The target was a DUF2750 domain-containing protein from Alteromonadaceae.

Target sequence: MTNKNDVIAQSDPQSRYLFFMQSAVDHQEIWILNDSDGCVMFNTDDEDCVPVWPSQEHAQAWAVDEWQDCEAKSIELKVWLERWTRGLEGDELAVVVFPNIEQEGYVMDPEELDAALRKKMNKQQSR

Starting nanobody, numbered sequentially along the chain: QVQLVESGGGLVQAGGSLRLSCAASGRTLLIGRMGWFRQAPGKERDIVAAITILGGSTYYADSVKGRFTISRDNAKNTVYLQMNSLKPEDTAVYYCNAKSRRWSDGEPSDSWGQGTQVTVSS

The two are predicted to dock like this:
Amino acid sequence: MTNKNDVIAQSDPQSRYLFFMQSAVDHQEIWILNDSDGCVMFNTDDEDCVPVWPSQEHAQAWAVDEWQDCEAKSIELKVWLERWTRGLEGDELAVVVFPNIEQEGYVMDPEELDAALRKKMNKQQSR
Amino acid sequence: QVQLVESGGGLVQAGGSLRLSCAASGRTLLIGRMGWFRQAPGKERDIVAAITILGGSTYYADSVKGRFTISRDNAKNTVYLQMNSLKPEDTAVYYCNAKSRRWSDGEPSDSWGQGTQVTVSS
């Protein structure tokens, strides 16, 4: 659940994606929701997705109802690129970026997200 | 860890009905989706039907829509596949599948039963 005063969380999926990409590179981290059994997944008709968020606050807002015992966890961007991309790819999982309350968001394969993050990092670094 | 046990398979004449059951045990609170797959000799294992545990949404392969119904009994951790108007092409081993609500690198997110044979005679 998101705060009704949170302008970016109420924006369209492309805007949330761009905000996520900037935040991940700026802070060198990606946020997931997690418990002792692992990372939360959204189960759908044709694929399963790992949701990711740009900040602790955005991820933690989802720790309600059936997820009330889960906690936001940061993954260092370096660790994501070195390990999570391969792990998710190997298990044929997608990533849903900054989902809204209807669990909708920009869906990417892990390899696509990896490439986009590296491109963003390189562009920011060259300036 | 989740264990899945199928039952209810057998031999039936075309046009007949069967009801498959899949009982889950173990860490069943981690199950996010359950479903049925089938595999005919020499063919790939194909999805037949699925149901999400949290929302109750159902999916059916086109070949079984209107004939098969998936349902669940949460108190028994069991899903059922009611198979009506059976055809010879429904002949296969039917496998129960459970998909986890959590992901951990290096651990399987799916659990599978051993399968139950369904044979539809013409």

All structures and effects on binding described here were computed rather than measured.

The first mutant, R101Y in CDR3, gave a large predicted loss. In the starting design, R101 had formed a backbone-to-backbone hydrogen bond with target M41, whereas the mutant could not be placed confidently on the target. Tyrosine has the same backbone, so the likely difficulty was fitting a rigid ring beside that pairing. The starting design remained the baseline.

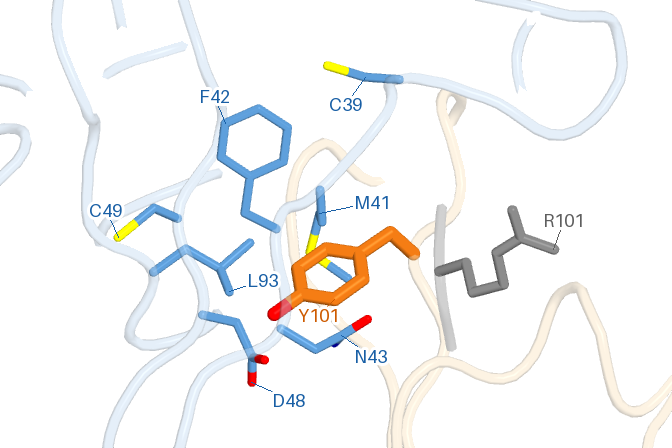
R101Y overlaid on the baseline pose near target M41, N43 and D48, with the old side chain gray, the new one orange and target residues blue. Each close-up shows one of several predicted models, with close polar atoms joined by dashes; a bond that most other predictions lack is treated as absent in the text.

R101A/W103G, both in CDR3, was strongly disfavored by the calculation and was discarded. W103 had packed against target M41, W84, G87, L88, D91 and L93, hydrogen-bonded to D91 and paired its backbone with C39. The mutant had no reliable pose. Removing the indole from that largely hydrophobic patch was a plausible cause, although this pair could not separate the two mutations.

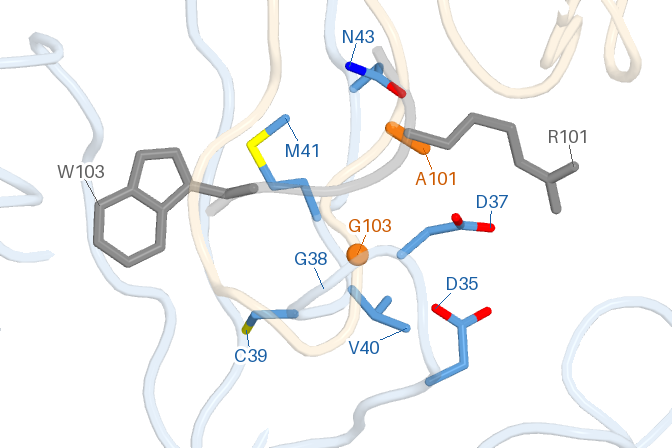
R101A/W103G overlaid on the baseline pose near target D37, C39, V40 and M41.

With R101A/S109Y, also in CDR3, predicted affinity rose. A101 kept the backbone bond to target M41. Where S109 had only grazed M41, Y109 lay against target M41, D48, D91 and L93 and hydrogen-bonded to D48. Binder R102 also picked up packing on target C39, while binder K99 lost contact with D48. The ring's broader coverage may have helped, but the gain belonged to the pair, which became the baseline.

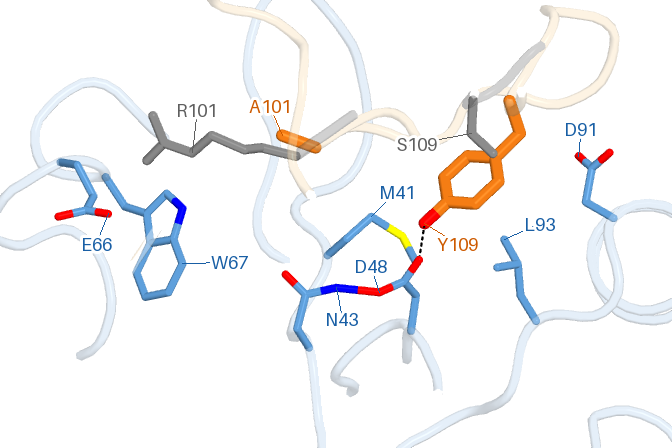
R101A/S109Y with target M41, N43, D48, D91 and L93.

W103L was predicted to destabilize the complex severely and was dropped. The tryptophan's contacts with target C39, M41, W84, G87, L88, D91 and L93 gave way to an uncertain pose. Leucine is hydrophobic but lacks the indole's broad face and its hydrogen-bond donor, so hydrophobicity alone seemed insufficient here.

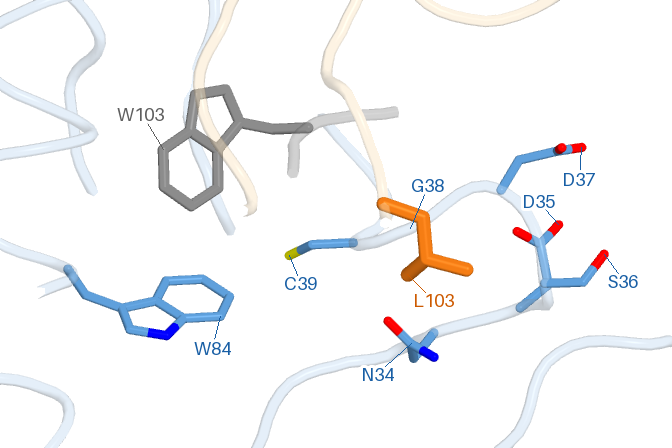
W103L overlaid on the baseline pose near target G38, C39 and W84.

Y109F made the modelled interaction stronger and was carried forward. F109 still packed on target M41, D48 and L93, but the hydrogen bond to D48 and the contact with D91 disappeared, as did binder R102's packing on target C39. Lost contacts did not explain a gain. One possibility was that the ring supplied the useful packing, while the hydroxyl's bond did not repay the cost of stripping away its water.

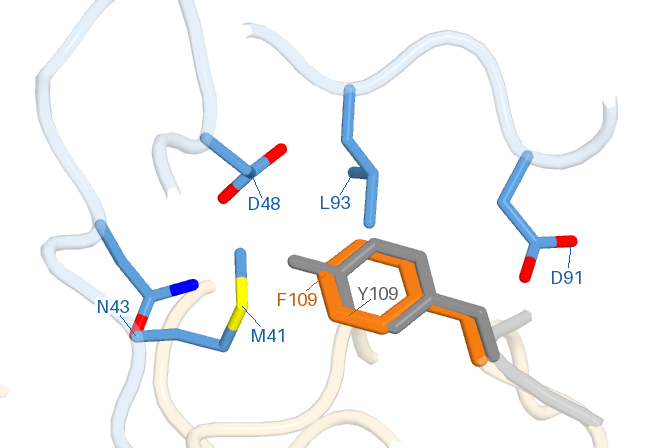
Y109F with target M41, D48, D91 and L93.

Restoring the original arginine with A101R produced a predicted loss, so alanine stayed. Both residues made the same backbone bond to target M41, leaving no difference in contacts to account for the result. Together with the earlier tyrosine mutant, this suggested that a small side chain best suited a position that engaged the target through its main chain.

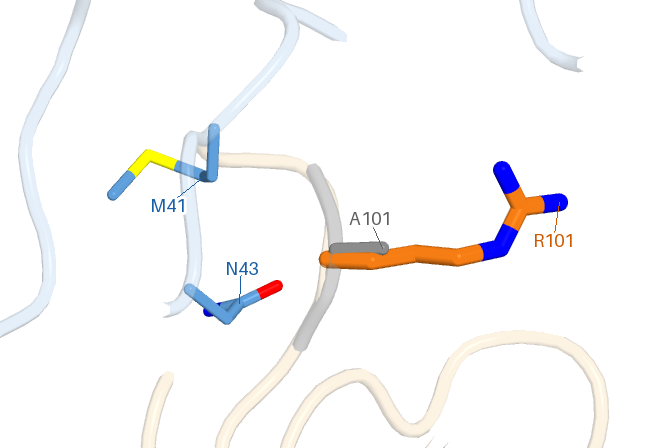
A101R with target M41 and N43.

Predicted affinity fell sharply with E107G in CDR3, and the baseline was unchanged. Glutamate and glycine alike only brushed target D91, but their neighbors changed: binder P108 came to rest on D91, and binder F109 lost its packing on target M41, D48 and L93. Glycine's flexibility may have let the loop rearrange. A residue with little direct contact could thus matter by positioning another.

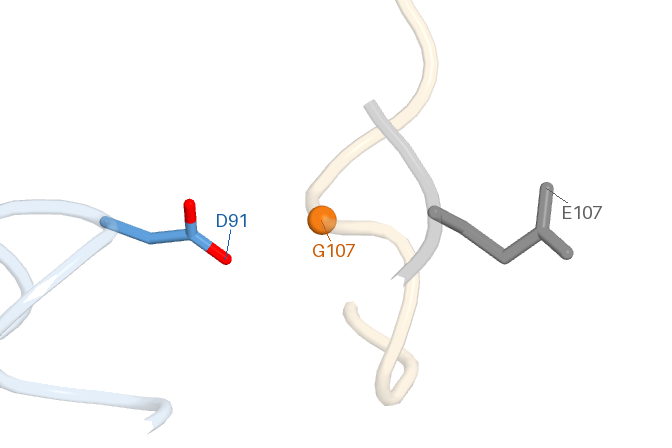
E107G with target D91.

R33K in CDR1 was favored by the calculation and joined the baseline. R33 had formed a salt bridge with target D48. K33 preserved it and added a hydrogen bond to the backbone of target T44, a contact arginine had made in the starting design but no longer made at this stage. Lysine kept the positive charge suited to this acidic loop, and its smaller tip perhaps reached both partners more easily.

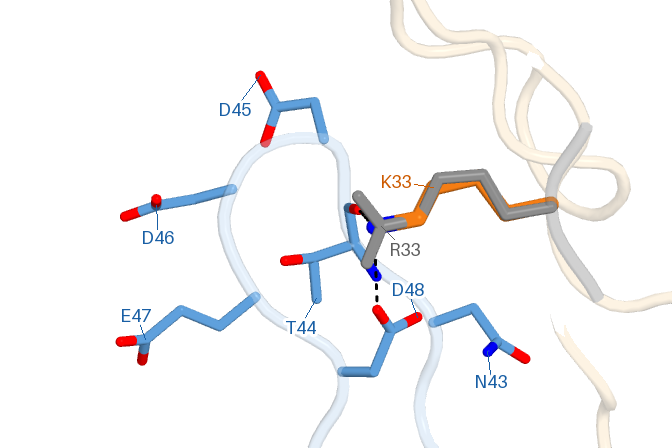
R33K with target T44, D45 and D48.

T52I/E107G, spanning CDR2 and CDR3, weakened the modelled interaction and was not kept. I52 extended threonine's packing on target T44 to N43, which binder K33 also now touched, while binder S57 lost target D45. G107 remained at the fringe of target D91. Binder P108 moved against target M41 and D91, and F109 came away from M41 and D48. That shift resembled E107G alone, pointing to the glycine as the likelier liability.

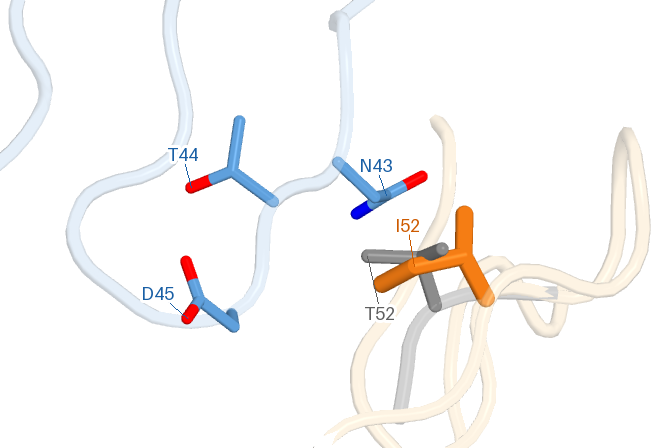
T52I, from the T52I/E107G mutant, with target N43, T44 and D45.

L29Y/T52I, in CDR1 and CDR2, left predicted affinity about the same. L29 had made no persistent contact, whereas Y29 packed on and hydrogen-bonded to target D37. I52 reached target N43 and D45 as well as T44, and binder S57 again lost D45. The added contacts brought no net benefit, perhaps because covering polar groups has its own cost, and neither mutation was adopted.

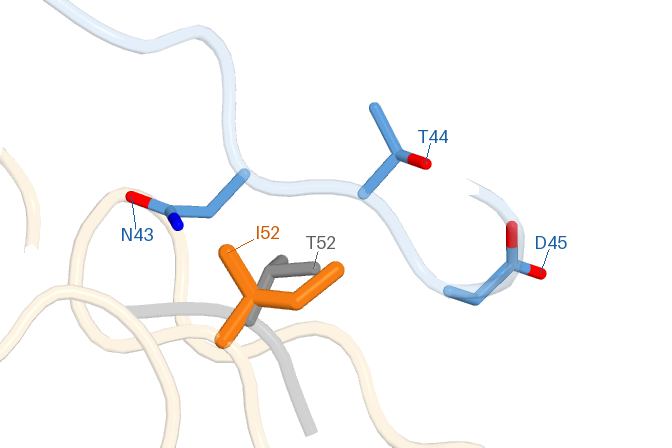
T52I, from the L29Y/T52I mutant, with target N43, T44 and D45.

L54D in CDR2 brought a large predicted loss and was rejected. L54 had rested against target E66, but no dependable pose emerged with aspartate. The mutation both removed a nonpolar surface that could lie along the glutamate's side chain and introduced a like charge nearby. Either could have contributed.

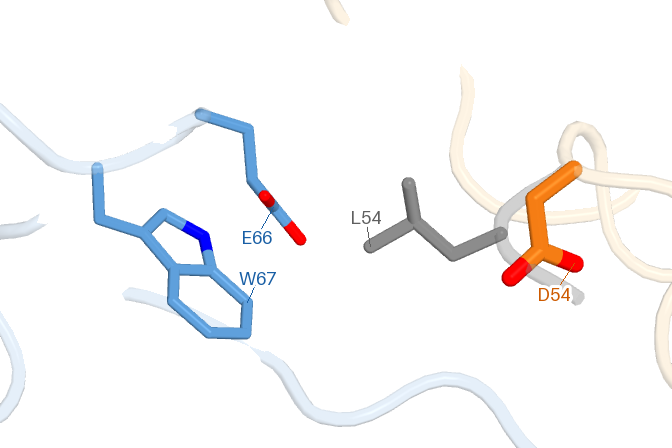
L54D overlaid on the baseline pose near target E66 and W67.

The modelled interaction also became much weaker with L54A/E107Y, which was set aside. The baseline had L54 against target E66 and E107 just reaching target D91, while the mutant's placement was uncertain. Alanine introduces no charge, so lost leucine packing could explain both results at position 54. However, position 107 had also proved sensitive, and neither mutation could be singled out.

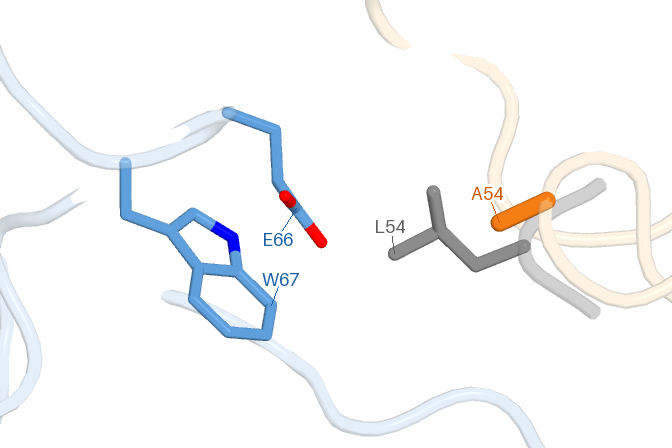
L54A, from the L54A/E107Y mutant, overlaid on the baseline pose near target E66 and W67.

D105P in CDR3 was essentially neutral in the calculation. D105 had only skimmed target R83 and G87, whereas P105 packed on target W84. Proline's ring is a reasonable partner for an aromatic side chain, and the loop apparently tolerated its restricted backbone, but with no clear advantage the baseline kept aspartate.

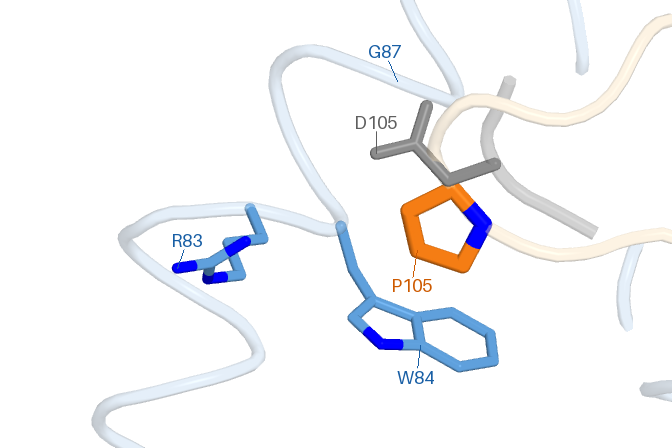
D105P with target R83, W84 and G87.

Predicted affinity held roughly steady with S104N, also in CDR3. S104 had made glancing contact with target D37 and G38, and the longer N104 formed a hydrogen bond to the D37 backbone. Such a bond may merely have replaced one to water. Serine was retained.

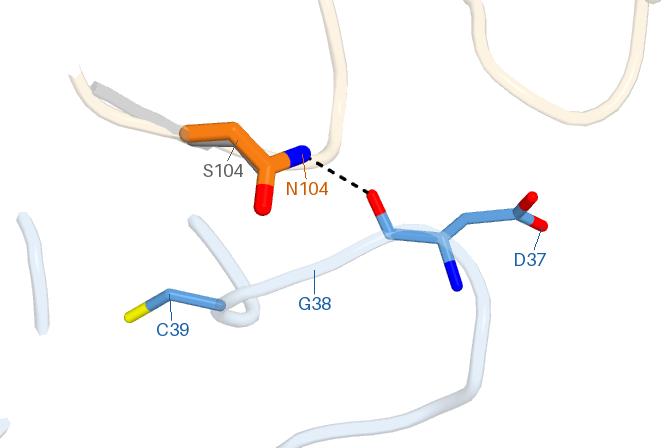
S104N with target D37, G38 and C39.

S100T in CDR3 was predicted to destabilize the complex greatly and was not adopted. S100 had hydrogen-bonded through its backbone to target N43, and the threonine mutant yielded no trustworthy pose. Threonine adds only a methyl group, but branching so near the main chain may have crowded the loop or altered its shape. The contacts alone could not establish why.

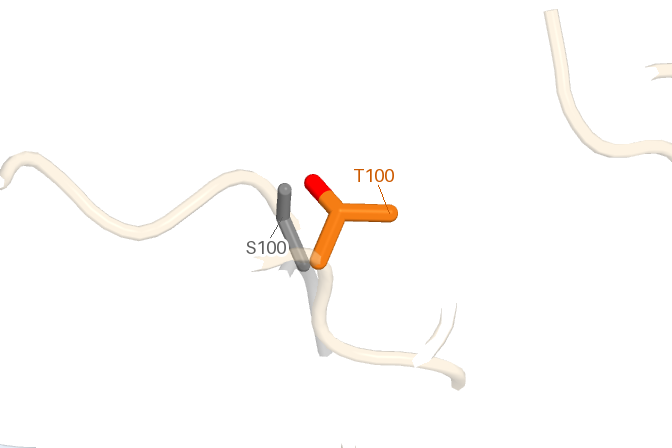
S100T overlaid on the baseline pose.

The best design overall was the baseline reached with R33K, carrying R33K/R101A/S109F relative to the start. It showed a large predicted gain over the starting nanobody and had a confidently modelled interface.

Final sequence: QVQLVESGGGLVQAGGSLRLSCAASGRTLLIGKMGWFRQAPGKERDIVAAITILGGSTYYADSVKGRFTISRDNAKNTVYLQMNSLKPEDTAVYYCNAKSARWSDGEPFDSWGQGTQVTVSS

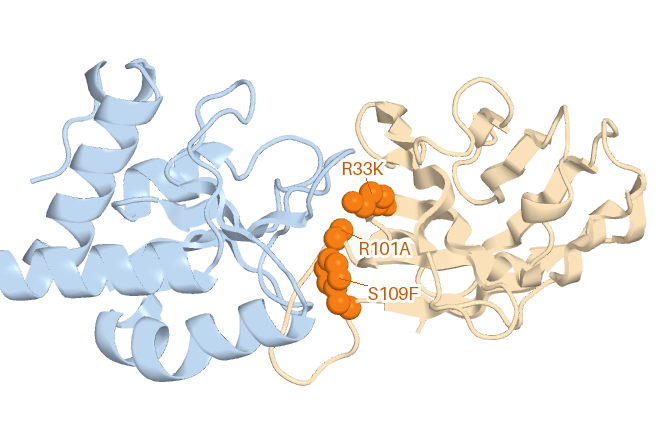
The final complex, with the target pale blue, the binder pale orange and side chains that differ from the start shown as orange spheres.

For this target, the predictions favored a CDR3 whose backbone bonded to target C39, M41 and N43 through binder positions 103, 101 and 100. That stretch did best with serine at 100, a small alanine at 101 and tryptophan at 103, reaching the patch around target W84, L88 and L93. Position 109 favored an aromatic ring without a hydroxyl, laid against target M41, D48 and L93.

Around this core, the modelled interface matched acidic target residues with positive charges. Lysine was preferred at binder position 33, opposite target D48, while binder R27 and R102, neither of which was varied, formed salt bridges with target D37 and D35. The calculations also favored keeping binder L54 against target E66 and retaining binder E107, which seemed to help position F109.

Extra peripheral contacts from binder positions 29, 52, 104 and 105 offered no clear predicted benefit. The changes to avoid, by these predictions, were branching at 100, bulk at 101, a smaller residue at 103, glycine at 107 and a negative charge at 54.